Designing a minibinder against an actinomycete thioredoxin

How does a small protein grip a surface that is part grease and part charge? This site on a thioredoxin from Actinomycetota posed that problem: a helical patch of glycine, alanine and proline, bordered by arginines and glutamates, with a tryptophan-bearing loop alongside. Nobody measured binding here; every structure and outcome came from computational prediction.

The target: MGRVAWQALAVREVTDASFQREVLEASEPVIVDFWAPWCGPCRAVEPVLAELERVHAGKVAFAKLNIDENIETASRFSVLSIPTTILFEDGRPQETVIGARPRGHYERAWARWLGAET

The starting binder, 93 residues long: GMTKKEAEKIVKKAIKEFIKKYGLSKKIEKDAKKILDVLPDEEVLSLEIGHEEIEDGAMLWVFFATEKYEYYAVFMYDKEEKKSELVVLREPR

Co-folded model of the target and the binder:
Amino acid sequence: MGRVAWQALAVREVTDASFQREVLEASEPVIVDFWAPWCGPCRAVEPVLAELERVHAGKVAFAKLNIDENIETASRFSVLSIPTTILFEDGRPQETVIGARPRGHYERAWARWLGAET
Amino acid sequence: GMTKKEAEKIVKKAIKEFIKKYGLSKKIEKDAKKILDVLPDEEVLSLEIGHEEIEDGAMLWVFFATEKYEYYAVFMYDKEEKKSELVVLREPR
Repeated sequence: MGRVAWQALAVREVTDASFQREVLEASEPVIVDFWAPWCGPCRAVEPVLAELERVHAGKVAFAKLNIDENIETASRFSVLSIPTTILFEDGRPQETVIGARPRGHYERAWARWLGAET
Repeated sequence: GMTKKEAEKIVKKAIKEFIKKYGLSKKIEKDAKKILDVLPDEEVLSLEIGHEEIEDGAMLWVFFATEKYEYYAVFMYDKEEKKSELVVLREPR
């Protein structure tokens, strides 16, 4: 199904200041997209993640973190290249995807958290 | 800015270069040309195009802006699944 209808980007920004509250203490799983404005592939991943969030609404939350502006968090979780996405659950990183990937790759990587929709 | 027709010419050229560079089929090229349907009949104020080989395939992105919106079109070919997909988002400026 191609996307004919236009939609607003749903992925919200988190920062060094908000990460503990918004990601680590969240009651639901949160997938965090580590990115930077200068990284074309990083920006290309964001639309893919936004579509995943829409299709799998209510299963996980999605957020993004600009590594240029939030060095402490990027360092804490050893983000050495971008784009990198990390799924956090119960305050812990659970699944990491390094590099830009097709939608199917993300769905397979996160199937445990996304596959409960019937 | 540029007209829709001028933007279409640039995007068509980029699609051909993408298909050639990564050795993709005419079927995939036909799928990638669906990006052209995203271009509105409005002045295009900016246009950014890039492509990259990824581990499982290749991706092409076409980002552009009009007065009211930013558009993000991302085309991916998945080598493992032998399928392509196009994701399009639009954001208010």

The binder laid a four-stranded sheet across the site. In each round, a script mutated the best design so far, which I'll call the incumbent.

Round 1. With E48D, E52D and D56S, the binder was a weaker predicted hit than the incumbent. The shortened acids kept their partners, D48 pairing with target R43 and D52 resting on target P41. But binder D56 had formed a salt bridge with target R101, touched P102 and hydrogen-bonded to H105, whereas serine only grazed R101. Binder I54 also slipped off R101 and P102. I suspect the serine, though it was never tested alone.

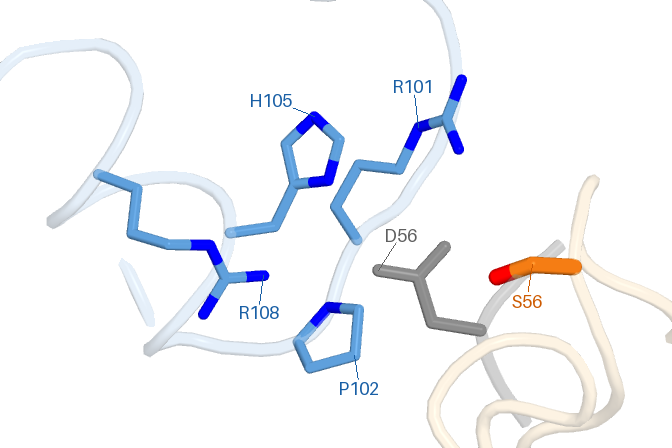
Binder mutation D56S beside target R101, P102, H105 and R108, with the old side chain gray, the new one orange and target residues blue. The close-ups each come from a single predicted structure, whose polar contacts are dashed; the description keeps to bonds found in a majority of the models.

Round 2. For E48K, E85K and E91A, predicted affinity was far lower, and the binder could not be placed reliably. Binder E48 had paired with target R43, E85 had hydrogen-bonded to the backbone of target R103, and E91 had touched target L9. Putting lysines next to arginines plausibly caused repulsion, but the blame could not be divided.

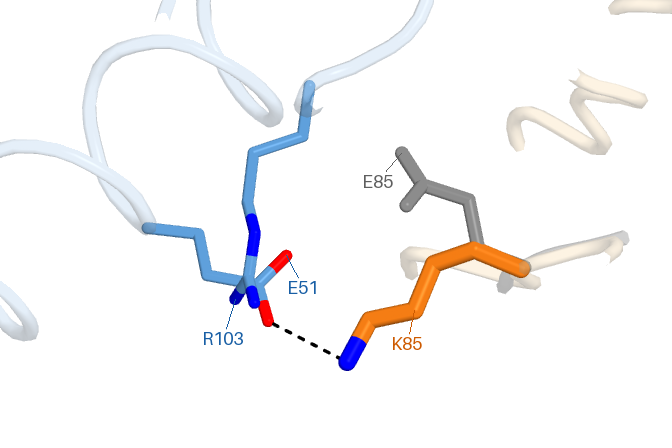
Binder mutation E85K with target E51 and R103.

Round 3. After I54W, D56L and W61K, modelled binding deteriorated sharply, again without a trustworthy arrangement. Binder I54 had covered target A100, R101 and P102, and W61 had lain over target G40, P41 and A44. Small residues like those leave room for a flat ring, and lysine is a poor substitute. Added bulk at 54 and the lost charge at 56 may also have hurt.

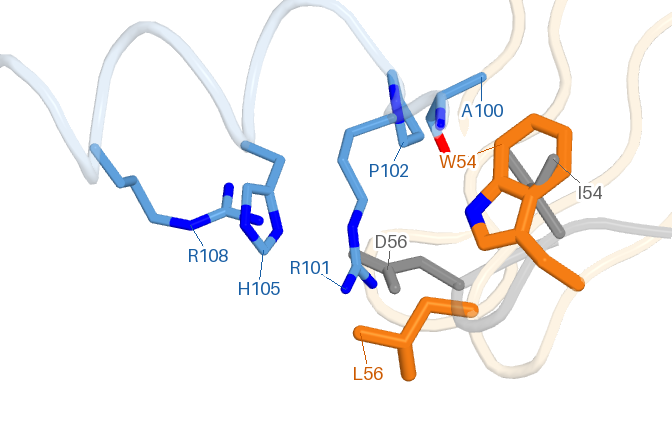
Binder mutations I54W and D56L, overlaid on the earlier design's pose, near target A100, R101, P102 and H105.

Round 4. Here's what R90E did: it raised predicted affinity. This position on the binder's fourth strand lost its contact with target W6 but kept its backbone hydrogen bond to Q7. Nearby, binder L86 gained a backbone bond to target A5, and V88 to A5 and Q7. The benefit seemed to come from the target's loop zipping along the sheet's edge. This variant became the incumbent.

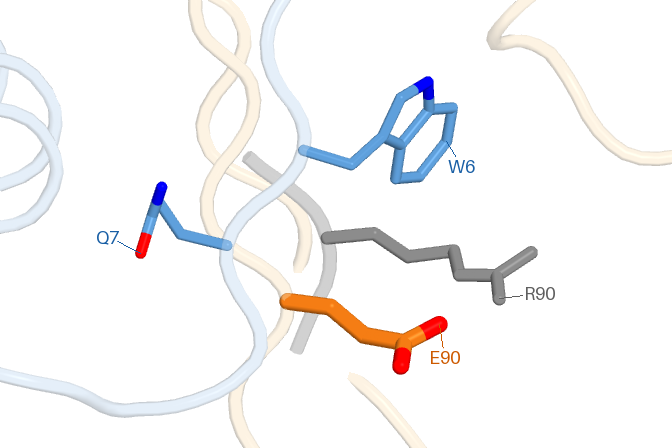
Binder mutation R90E with target W6 and Q7.

Round 5. K82G gave a weaker predicted hit than the incumbent. Neither lysine nor glycine at this fourth-strand position made lasting contact with the target, so the interface offered no explanation. Glycine generally suits strands poorly and might have loosened the sheet.

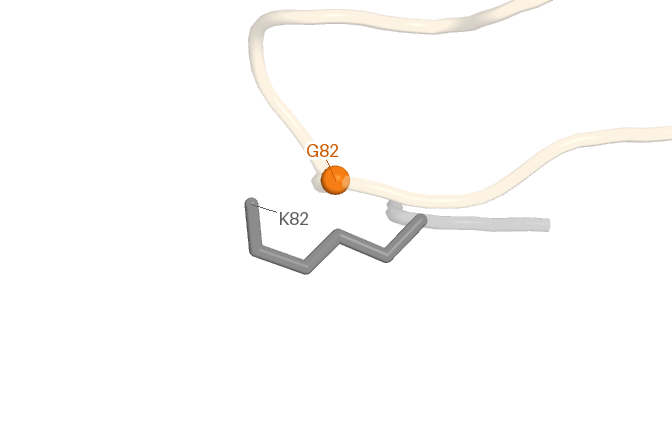
Binder mutation K82G, with no target residue near enough to draw.

Round 6. With E52M, V74L and V88P, computed affinity was far lower, and no dependable complex emerged. Binder E52 had touched target P41, and V74 had sat against target A44 and P47, where leucine might have been crowded. Binder V88 had touched target W6 and made backbone bonds to A5 and Q7, and proline has no amide hydrogen to donate. Any of these changes could have contributed.

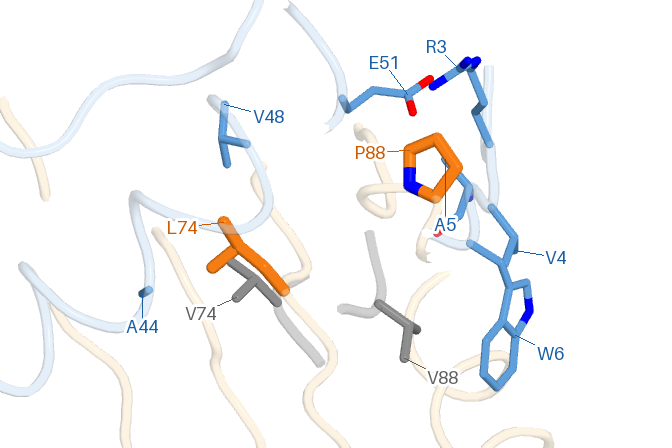
Binder mutations V88P and V74L, overlaid on the earlier design's pose, near target A5, W6, A44 and V48.

Round 7. Following K83Q, predicted binding deteriorated. The fourth-strand lysine had only brushed target M1, and glutamine found no stable partner. Farther along, binder L89 lost touch with target E46. Such small changes did not clearly account for the result.

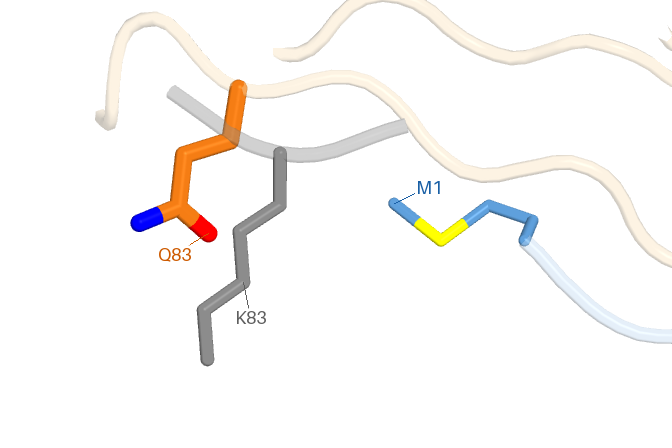
Binder mutation K83Q with target M1.

Round 8. What did D56A, L89F and E90L do? They lowered predicted affinity greatly. Alanine gave up all of binder D56's contacts with target R101, P102 and H105. Binder L89 had nestled among target Q7, A8, A10, E46 and P47, while phenylalanine reached only P47. L90 kept the backbone bond to target Q7 and picked up W6. The losses at 56 and 89 were both reasonable suspects.

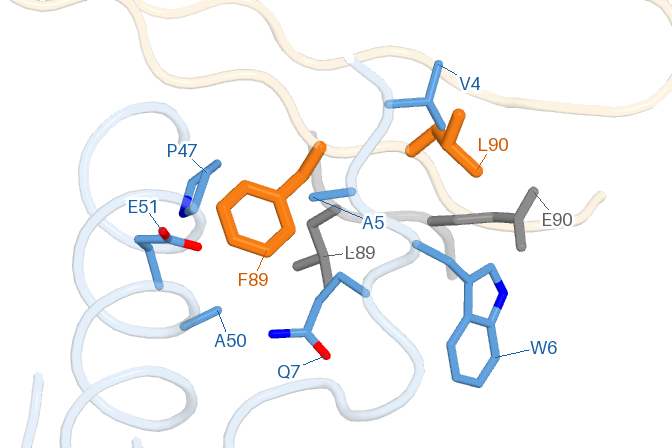
Binder mutations L89F and E90L with target W6, Q7, P47 and A50.

Round 9. V74F made a much weaker predicted hit. Valine, on the third strand, had fitted against target A44 and P47; phenylalanine met R43 and A44 instead, and the whole binder shifted. Binder D78 gained a salt bridge to target R108, but the bridges from binder E48 to target R43 and binder D56 to target R101 broke. Apparently the ring was too big for the gap between sheet and helix.

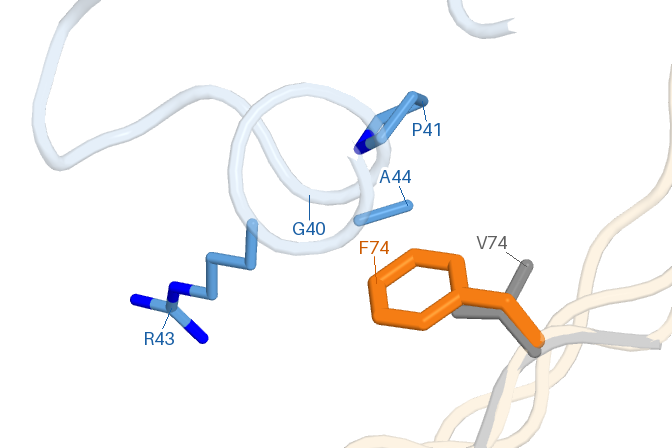
Binder mutation V74F, with the old binder overlaid on the new pose, near target G40, P41, R43 and A44.

Round 10. For F63Q with Y72S, modelled affinity was far lower. Binder F63, on the second strand, had covered target R43 and A44; glutamine hydrogen-bonded to R43 but left A44. Binder position 72 only skimmed the target before and after. A new hydrogen bond, it seemed, could not make up for removing two aromatic rings.

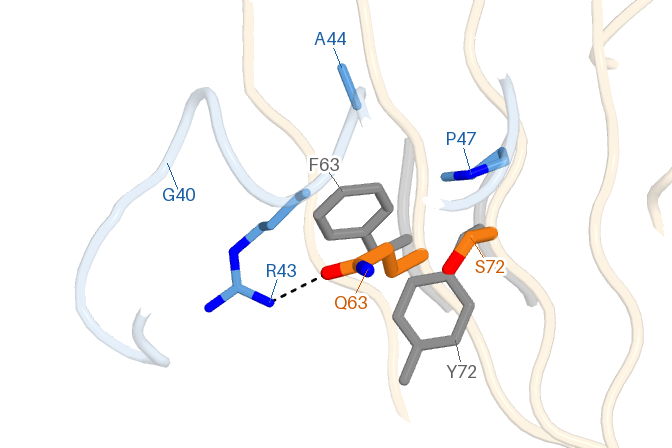
Binder mutations F63Q and Y72S with target R43, A44 and P47.

Round 11. After E55M, computed binding deteriorated. In this binder loop, methionine still leaned against target R101, as glutamate had, but could not form the salt bridge. With just one mutation involved, this was good evidence that the charge itself mattered.

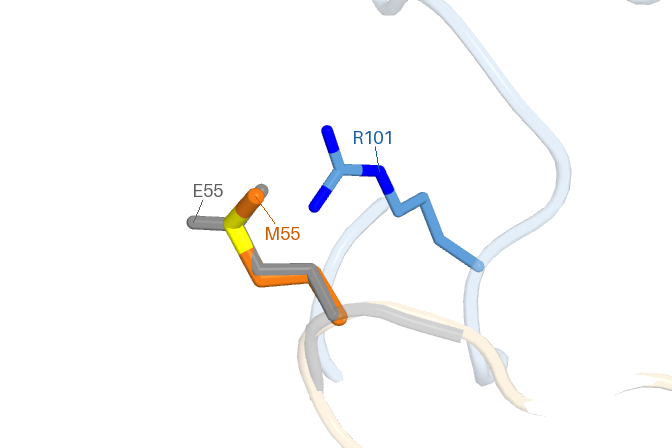
Binder mutation E55M with target R101.

Round 12. Together, V87F and E90R raised predicted affinity. Binder V87 had touched only target P47, while phenylalanine spread across P47, V48, E51 and R103. The restored R90 grazed target W6, and the backbone bonds gained in round 4 disappeared. Notice that this new incumbent differed from the start only by V87F, so that gain belonged to the ring, which probably filled space that valine left open.

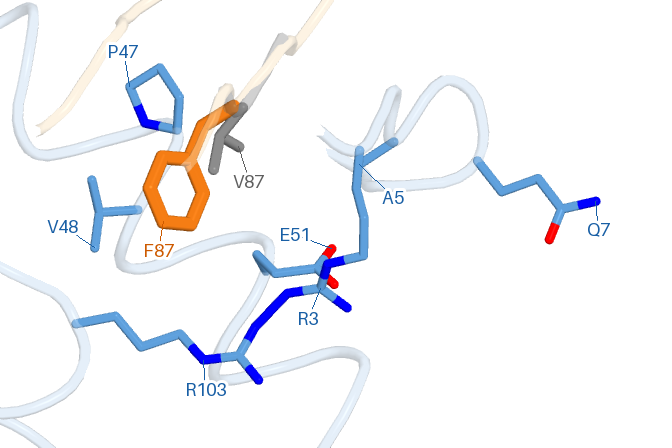
Binder mutation V87F with target P47, V48, E51 and R103.

Round 13. V88P, now on its own, was predicted to be a comparable hit, and the incumbent stayed. Proline kept valine's contacts with target V4 and W6 and made a backbone bond to Q7, presumably through its carbonyl. Binder L89 lost target A8, L9 and A10, while binder V38 and F64 gained target V4 and W6, respectively. Perhaps proline was tolerated because valine had no backbone bonds to the target left to lose, unlike in round 6.

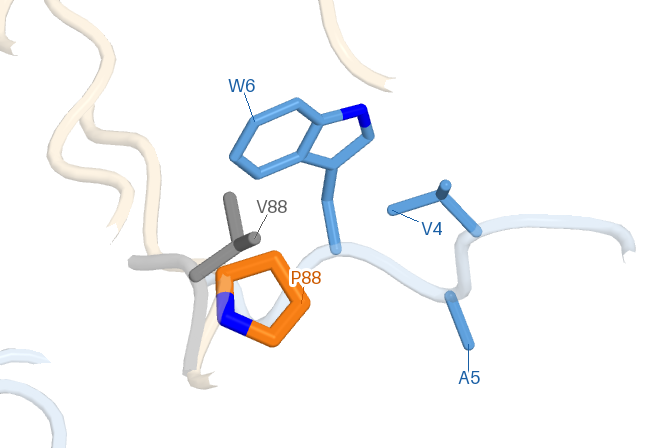
Binder mutation V88P with target V4, A5 and W6.

Round 14. With E48D and V74W, predicted affinity was far lower, and the binder's position became uncertain. Aspartate at 48 had preserved the salt bridge to target R43 in round 1, whereas phenylalanine at 74 had been damaging by itself. The likelier cause was therefore tryptophan, forced against target A44 and P47.

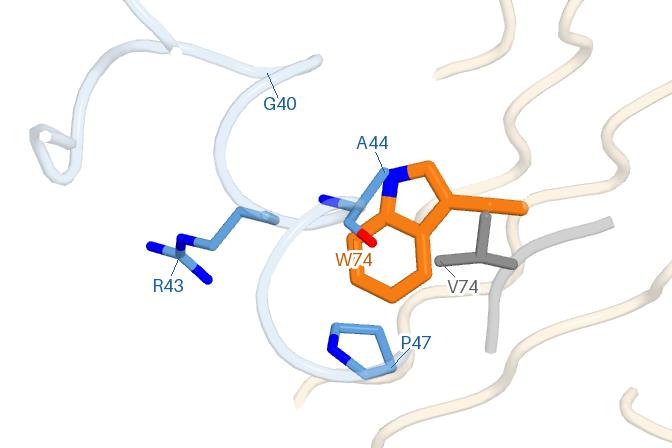
Binder mutation V74W with target G40, R43, A44 and P47.

Round 15. After L39H, I54L and E91K, modelled binding improved. Binder loop position 39 had no persistent target contact either way, and L54 covered target A100, R101 and P102 just as isoleucine had. Binder E91 had sat near the like-charged target E46; lysine turned that into a salt bridge, although it lay near target K64. The charge reversal was the most appealing explanation, but it was not isolated. All three mutations were carried forward.

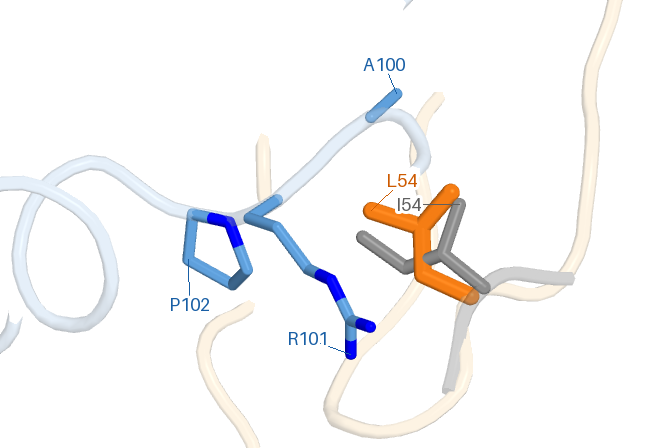
Binder mutation I54L with target A100, R101 and P102.

Round 16. G23K with Y72Q left predicted affinity about unchanged, and neither was kept. Binder loop position 23 engaged the target neither before nor after. Glutamine at 72 traded tyrosine's contact with target P47 for a hydrogen bond to the backbone of R43, while binder R90 lost its backbone bond to target Q7. Gains and losses may have balanced.

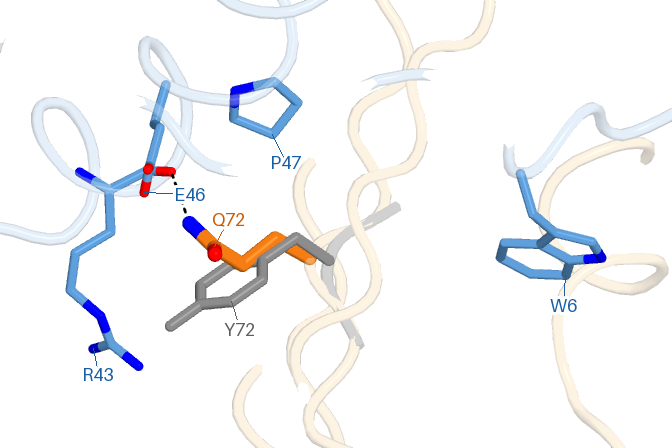
Binder mutation Y72Q with target W6, R43, E46 and P47.

The best design overall was thus the one from round 15, carrying L39H, I54L, V87F and E91K. It was predicted to bind far better than the start, with a confidently modelled interface.

Its sequence: GMTKKEAEKIVKKAIKEFIKKYGLSKKIEKDAKKILDVHPDEEVLSLEIGHEELEDGAMLWVFFATEKYEYYAVFMYDKEEKKSELFVLRKPR

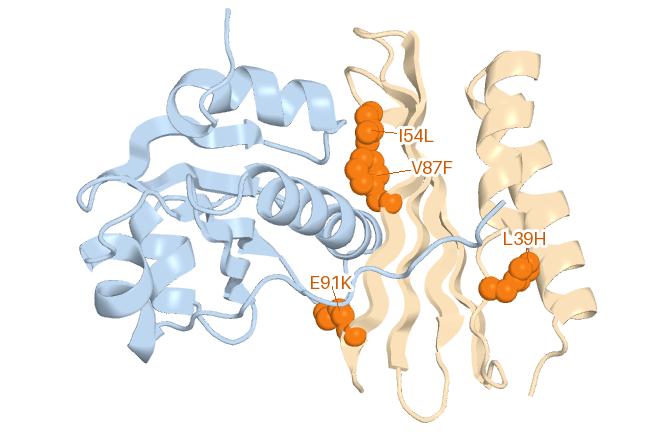
The final complex, with the target pale blue, the binder pale orange and side chains that differ from the start as orange spheres.

So what did this target want? The predictions favored a nonpolar center matched to the helix. Binder M59, W61 and F63 covered the stretch from target G40 to A44, though the two rings were only ever replaced alongside other mutations. Position 74 suited a small valine against target A44 and P47, while 87 rewarded a phenylalanine reaching toward V48 and R103. Aliphatic side chains served at binder 54, against target A100 to P102, and at 89, beside target P47. Binder V38, Y71 and V88 gathered around target W6.

Around the rim, the predictions favored complementary charges: acids at binder 55 and 56 for target R101, at 48 for R43 and at 85 for R103, and probably a lysine at 91 for target E46. They argued against bulk at 74, against stripping those acids or the central rings, and against assuming that binder residues with little target contact, such as K82 and K83, were free to change.